# Side-chain replacements in an antibody Fv against a bacterial ferredoxin-domain protein

The target is a bacterial (2Fe-2S) ferredoxin domain-containing protein: MTNDELKQIAESVGIPKAQRHIFLCCDESKAKCCSPETSREAWEYLKARLDELGLVGAGAILRSKSFCLRICAGGPIAVVYPEGAWYHSCTPPVLERIIQEHLRHGTLVREFLFAVRPLQPQPPEDACEIGGSKPPEGFTEPIK

The starting antibody Fv is: VH: EVQLLESGGGLVQPGGSLRLSCAASGFTFNFDSMNWVRQAPGKGLEWVSSINLGSGNTYYADSVKGRFTISRDNSKNTLYLQMNSLRAEDTAVYYCAGGFSDSIMAVWGQGTTVTVSS VL: DIQMTQSPSSLSASVGDRVTITCRSSQRISKLLNWYQQKPGKAPKLLIFVASFLRSGVPSRFRGSGSETDFTLTISGLQPEDSATYYCQQGHDGRFTFGGGTKVEIK

Predicted starting complex, target first:
């Protein structure tokens, strides 16, 4: 697998244009935050619904299935970046609200939100010694 | 839109082999699963084989295990079904189907006909 | 393999009727069940996914329900274009077996 082949894959899944990335806790081997069946249902719904809405690929939303996100109760657990919004009880109805309100429009779904921590870009501690770059700006641009 | 087009069907004698192809257009690597589903004349849908495109895992119906092989060529965006040791009961329309989930067949081709007859 | 038992195998009903199709699995599959519609000479089309969610563009007269082993597809206010064969399909594992189908005919 060459770098050029990897870049083509990244373009096909929408990485260069991604606006938001949702991670859903779906550890089918361990039932820490919820049952494996509940996690599978949620994950299948999320993927199918993002596709129906044209958000997969060129539609600017990335989605990933994750093992444990370290929140071992109140699942399914999801986190959405760049906002760093952490959601509990992410069953299909809750995911639908997250899709329509947060993923598409940037409005946090406060009813199921239990933490917010945006990850800020920071240069390495020695970046000034090697000519560090300024943090990126404008990472909250709307999804088209 | 994603479109799927099957090819490679035809008339073959029992014990023979065929390779079916399913060409995908309108996407490159976004499907999470692809499947072969067949339908014998006047009968219902029968799942034949699946490939999970993330894990690479393959699955086969008991009726075809050991005789059929599902595979994919990512560079050609094409799914294959190699069918060996064909039997009269393999006579069917073969559909290729898949989608952006592991188990939901959101997109279907129009099918290719396989007839196994002496 | 997970066996999917669909009933009835066929039914005949009038425009405007409410029809119910059932699908039973041989083991628990949570809500990982999909429904397809197939008209003669055509490929199947996805109608409902994850037991109860309608695919975009599917009329609201279609409703799916159920979990674990017992699932139902209901058509409220049957229309002429609903004449088709309906299939359930389980998505619980990598072996996605179908029910036997239910042929719906308009009287």
């Amino acid at each position: 697998m060459t770098n050029d082949e990897l870049k083509q894959i990244a373009e096909s899944v929408g990485i260069p244009k991604a606006q938001r990335h949702i991670f859903l806790c779906c550890d089918e081997s361990k039932a820490k935050c919820c049952s494996p069946e509940t996690s599978r249902e949620a994950w299948e719904y999320l993927k199918a619904r993002l596709d129906e809405l044209g958000l997969v690929g060129a539609g600017a939303i990335l989605r990933s299935k994750s093992f444990c996100l370290r929140i071992c109760a109140g699942g399914p657990i999801a986190v959405v970046y760049p906002e760093g919004a952490w959601y509990h009880s992410c069953t299909p109805p809750v995911l639908e609200r997250i899709i329509q309100e947060h993923l598409r429009h940037g409005t946090l779904v406060r009813e199921f939100l239990f933490a917010v921590r945006p990850l800020q870009p920071q240069p390495p501690e020695d970046a000034c010694e090697i000519g560090g770059s300024k943090p990126p700006e404008g990472f909250t641009e709307p999804i088209k | 839109e994603v479109q799927l087009l099957e090819s490679g069907g035809g008339l073959v004698q029992p014990g023979g082999s065929l390779r079916l192809s399913c060409a995908a257009s309108g996407f490159t690597f976004n499907f999470d699963s692809m499947n072969w589903v067949r339908q014998a004349p006047g009968k219902g849908l029968e799942w034949v084989s699946s490939i999970n495109l993330g894990s690479g895992n393959t699955y086969y119906a008991d009726s075809v295990k050991g005789r059929f092989t599902i595979s994919r060529d990512n560079s050609k965006n094409t799914l294959y079904l190699q069918m060996n040791s064909l039997r009269a009961e393999d006579t069917a329309v073969y559909y290729c189907a898949g989608g952006f989930s592991d188990s939901i067949m959101a997109v279907w081709g129009q099918g290719t006909t396989v007839t196994v007859s002496s | 393999d997970i066996q999917m038992t669909q009933s009835p195998s066929s039914l005949s009903a009038s425009v405007g009727d409410r029809v119910t199709i059932t699908c039973r699995s041989s083991q628990r599959i949570s809500k990982l069940l999909n429904w397809y519609q197939q008209k003669p000479g055509k490929a199947p089309k996805l109608l409902i996914f994850v037991a109860s969610f309608l695919r975009s563009g599917v009329p609201s007269r279609f409703r799916g329900s159920g979990s674990e082993t017992d699932f139902t597809l209901t058509i409220s206010g049957l229309q002429p274009e609903d004449s088709a064969t309906y299939y359930c399909q389980q998505g619980h594992d990598g072996r996605f077996t179908f029910g036997g189908g239910t042929k719906v005919e308009i009287k």

The site centres on a charged helix of the target, where E37, R40, E41, E44, K47, D51 and E52 surround Y45 and A48. Numbering is sequential along each chain, and residues without a heavy-chain or light-chain label are the target's. Every structure and binding effect described here is computed, not measured. Each round modifies the parent, the best design so far.

## Round 1

Light-chain K31F replaces a lysine that lies against E41 and shares a backbone hydrogen bond with it. The variant is predicted to be a far weaker binder than the parent and is discarded. No reliable pose emerges, but a positive charge plausibly suits this acidic patch better than an aromatic ring.

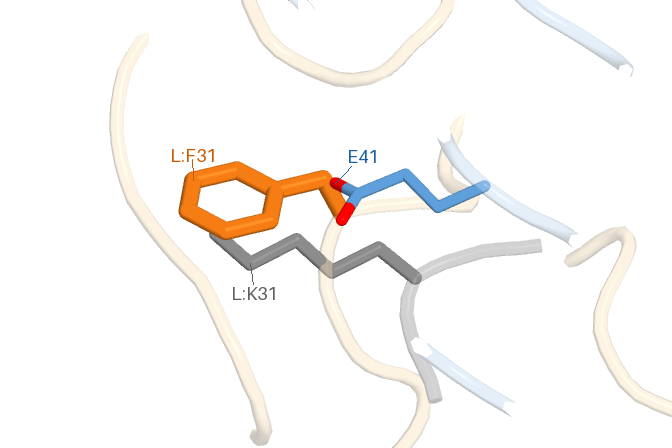
Light-chain K31F beside E41, with the old side chain gray, the new one orange and the target blue. These views use one predicted model apiece and draw its polar contacts as dashes; some don't hold up in repeat predictions, and the text doesn't count them.

## Round 2

Heavy-chain F100I exchanges a ring resting on D51 and V56 for a branched aliphatic group. Our model suggests that this hinders recognition, so the parent stays. The complex is too uncertain to show why, although isoleucine may cover this surface less well.

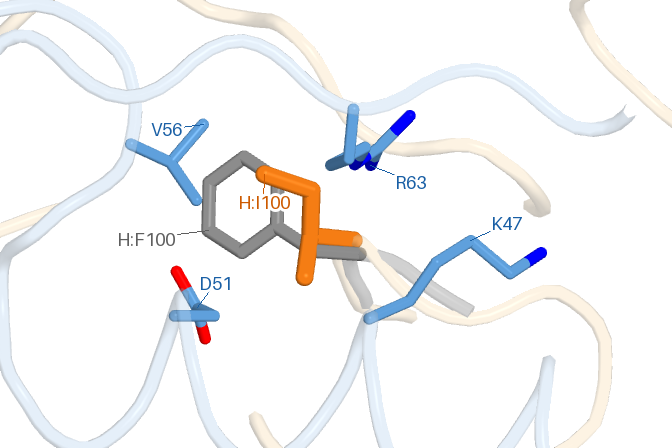
Heavy-chain F100I with K47, D51, V56 and R63.

## Round 3

Heavy-chain F100L + light-chain V50Q replaces the same ring and a valine that grazes E41, E44 and Y45. Next to the parent, the variant is predicted to bind far worse and is dropped. It has no dependable pose, and the two effects cannot be separated.

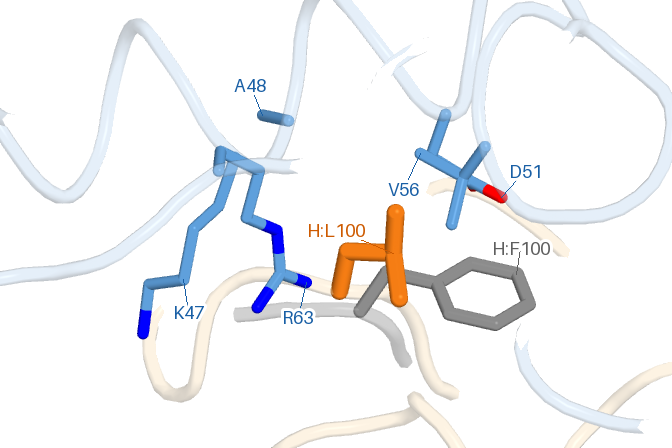
Heavy-chain F100L with K47, A48, D51, V56 and R63.

## Round 4

Heavy-chain T28N + F100W changes a threonine hydrogen-bonded to S12 and enlarges the ring on D51 and V56. The result is a much weaker predicted binder, and the parent stands. Its placement is uncertain. Tryptophan may be too bulky, but either replacement could be responsible.

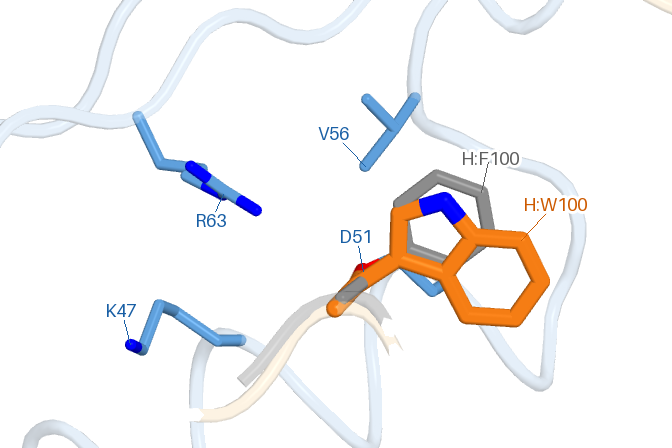
Heavy-chain F100W with K47, D51, V56 and R63.

## Round 5

Heavy-chain F29N puts a small amide in place of a ring that contacts I9. Our model suggests that recognition is essentially unaffected, and the parent is retained. The asparagine only brushes S12 and V13, and heavy-chain F100 leaves V56, so neither the I9 nor the V56 contact appears essential.

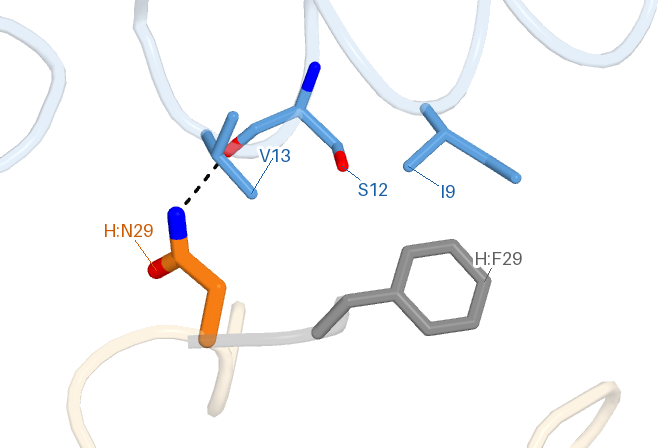
Heavy-chain F29N with I9, S12 and V13.

## Round 6

Heavy-chain D32E lengthens an aspartate that lies against K47 and forms salt bridges with K47 and R63. Compared with the parent, the variant is expected to bind far worse and is rejected. No trustworthy pose is available. Since charge is conserved, the likely difficulty is the reach of the carboxylate.

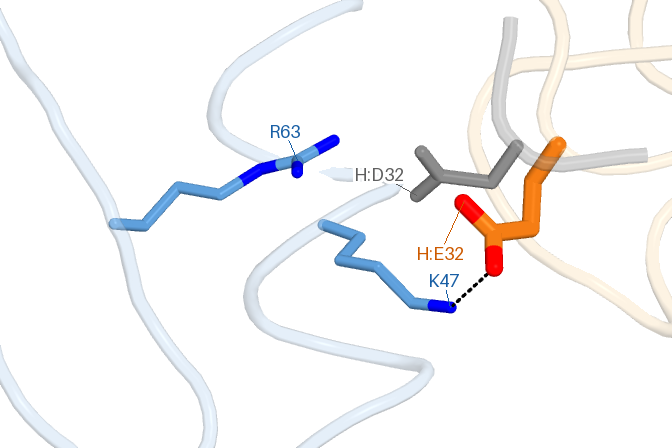
Heavy-chain D32E with K47 and R63.

## Round 7

Light-chain V50L + S56I alters the valine grazing E41, E44 and Y45 and a serine that shares a backbone hydrogen bond with E52. This variant is a stronger predicted binder and becomes the parent.

The leucine settles against E44 and Y45, while the isoleucine keeps the backbone bond and adds packing against E52. Light-chain R55 gains a salt bridge to E52, although light-chain S30, K31 and L32 lose interactions with E41. Larger nonpolar groups probably cover the helix more fully, but neither replacement can be credited alone.

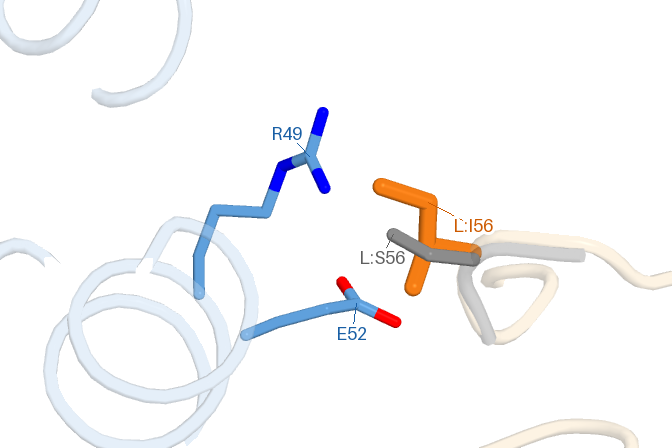
Light-chain S56I with R49 and E52.

## Round 8

Light-chain S30F enlarges a serine that touches E37. Our model suggests little effect on recognition, so the serine remains. The ring also touches only E37, which implies that extra bulk finds nothing useful at this edge.

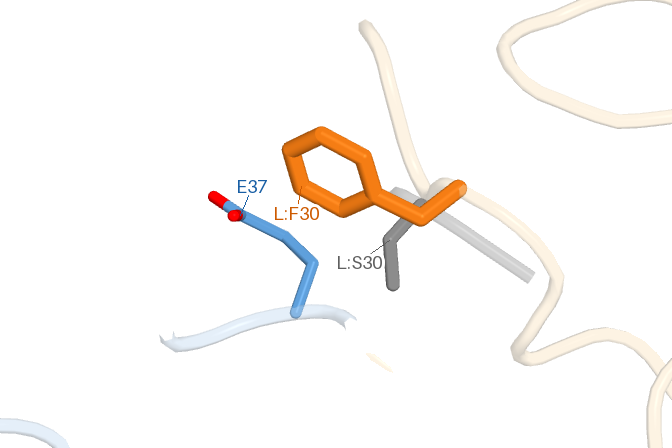
Light-chain S30F with E37.

## Round 9

Light-chain L32F introduces a ring where leucine rests on R40. Next to the parent, the variant is predicted to bind better and is carried forward. Phenylalanine meets both R40 and E41, although heavy-chain S103 loses its hydrogen bonds to E44. A flat face may suit the aliphatic stems of these charged side chains.

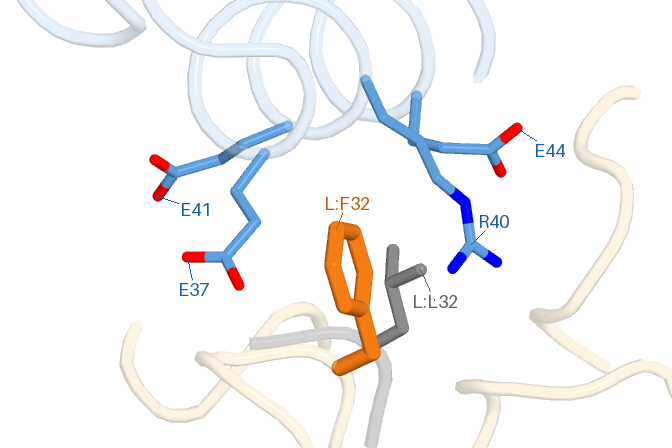
Light-chain L32F with E37, R40, E41 and E44.

## Round 10

Heavy-chain S101K replaces a serine in marginal contact with E44, K47 and A48. The modelled binder is far weaker than the parent and is set aside. Lysine lies against E44 without forming a salt bridge. Heavy-chain F100 and light-chain F32 gain contacts, but heavy-chain D102 loses its bonds to E44 and K47. Crowding, or repulsion from K47, may explain the penalty.

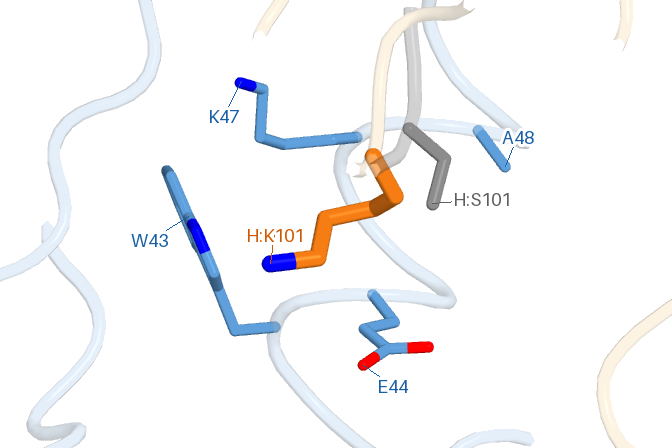
Heavy-chain S101K with W43, E44, K47 and A48.

## Round 11

Light-chain R95P replaces a CDR-L3 arginine that has no persistent target contact. Our model suggests that this enhances recognition, and the variant becomes the parent.

Proline makes no lasting contact either, so the effect is presumably indirect, perhaps through loop stiffening. Heavy-chain F100 gains a backbone hydrogen bond with K47 and packing against K47 and A48. Heavy-chain D32 loses its packing against K47, and heavy-chain D102 loses the same bonds as in round 10, so their loss alone is unlikely to explain that earlier result.

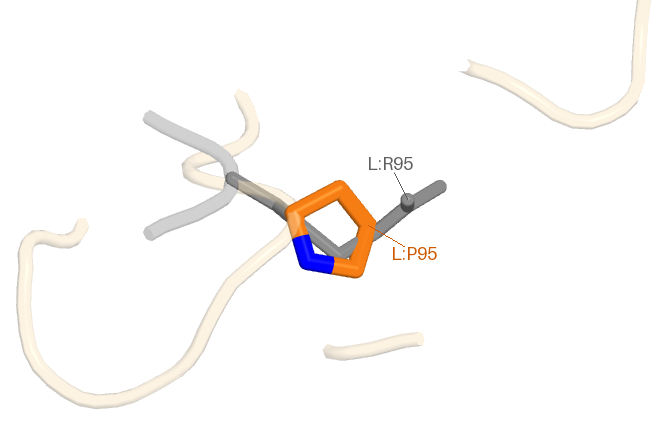
Light-chain R95P, with no target residue near enough to draw.

## Round 12

Light-chain G91N adds a side chain to a glycine that shares a backbone hydrogen bond with R40. Relative to the parent, the variant is computed to bind worse and is not kept. The bond survives, while light-chain F32 shifts from E41 to E44 and heavy-chain D32 regains packing against K47. The amide may displace the ring from a preferred position.

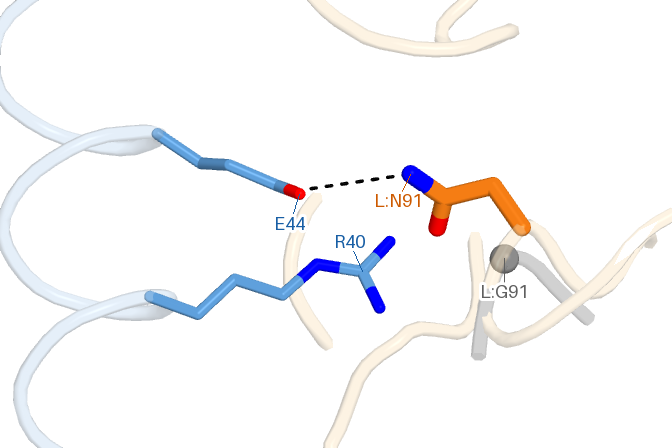
Light-chain G91N with R40 and E44.

## Round 13

Heavy-chain F29Y + I104L changes a phenylalanine that now only skims S12 and V13 and an isoleucine that scarcely reaches E44. The variant is a comparable predicted binder, and the parent stays. Tyrosine fits against I9, S12 and V13, while leucine has no stable contact. Either the added packing is worth little or the replacements offset each other.

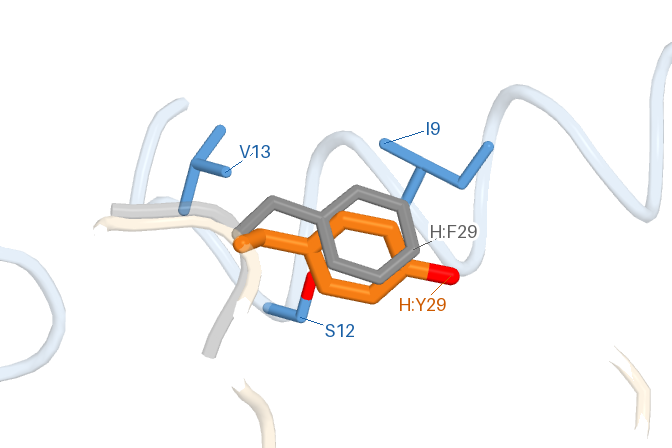
Heavy-chain F29Y with I9, S12 and V13.

## Round 14

Light-chain F32L + H92K removes the ring on R40 and E41 and a histidine joined to R40 by a backbone hydrogen bond. Our model suggests that this greatly hinders recognition, so the parent is kept. Lysine preserves the bond, but leucine reaches only R40, and heavy-chain F100 loses packing against K47 and A48. Round 9 suggests that losing the ring contributes, and a positive charge near R40 may add to the cost.

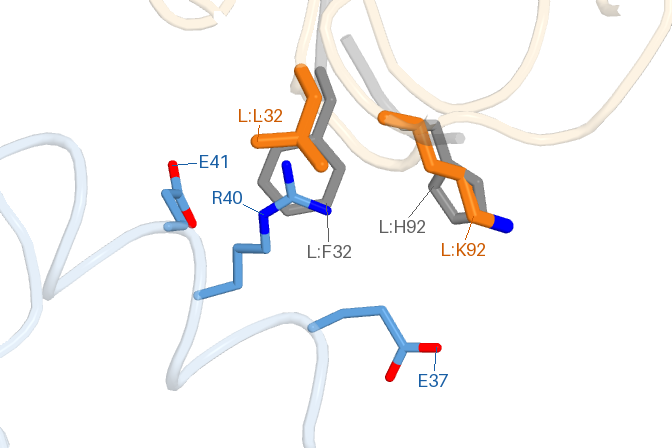
Light-chain F32L + H92K with E37, R40 and E41.

## The final design and the target's preferences

The best design, from round 11, carries light-chain V50L + S56I + L32F + R95P. It has a confidently modelled interface and is predicted to bind far better than the start: VH: EVQLLESGGGLVQPGGSLRLSCAASGFTFNFDSMNWVRQAPGKGLEWVSSINLGSGNTYYADSVKGRFTISRDNSKNTLYLQMNSLRAEDTAVYYCAGGFSDSIMAVWGQGTTVTVSS VL: DIQMTQSPSSLSASVGDRVTITCRSSQRISKFLNWYQQKPGKAPKLLIFLASFLRIGVPSRFRGSGSETDFTLTISGLQPEDSATYYCQQGHDGPFTFGGGTKVEIK

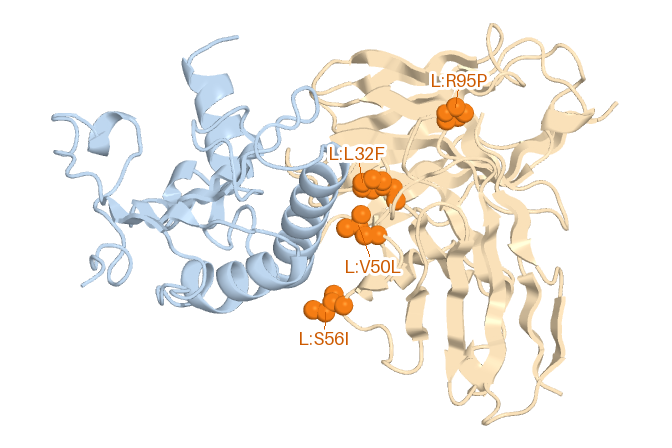
The final complex, with the target pale blue, the binder pale orange and side chains that differ from the start as orange spheres.

The predictions favor nonpolar coverage of this charged helix. Phenylalanine suits light-chain position 32, over R40 and E41, and heavy-chain position 100, over K47, A48 and D51. Light-chain L50 and I56, tested only together, extend the surface that light-chain F49 and F53 provide around Y45 and A48. Salt bridges join heavy-chain D32 to K47 and light-chain R55 to D51 and E52, while light-chain G91 and H92 hold R40 through backbone hydrogen bonds. Away from the contact surface, proline is favored over arginine at light-chain position 95.

The predictions disfavor lengthening heavy-chain D32, placing isoleucine at heavy-chain position 100 or lysine at its neighbor 101, and placing phenylalanine at light-chain position 31 or asparagine at light-chain position 91. The peripheral heavy-chain position 29 and light-chain position 30 tolerate the replacements tried but show no predicted gain.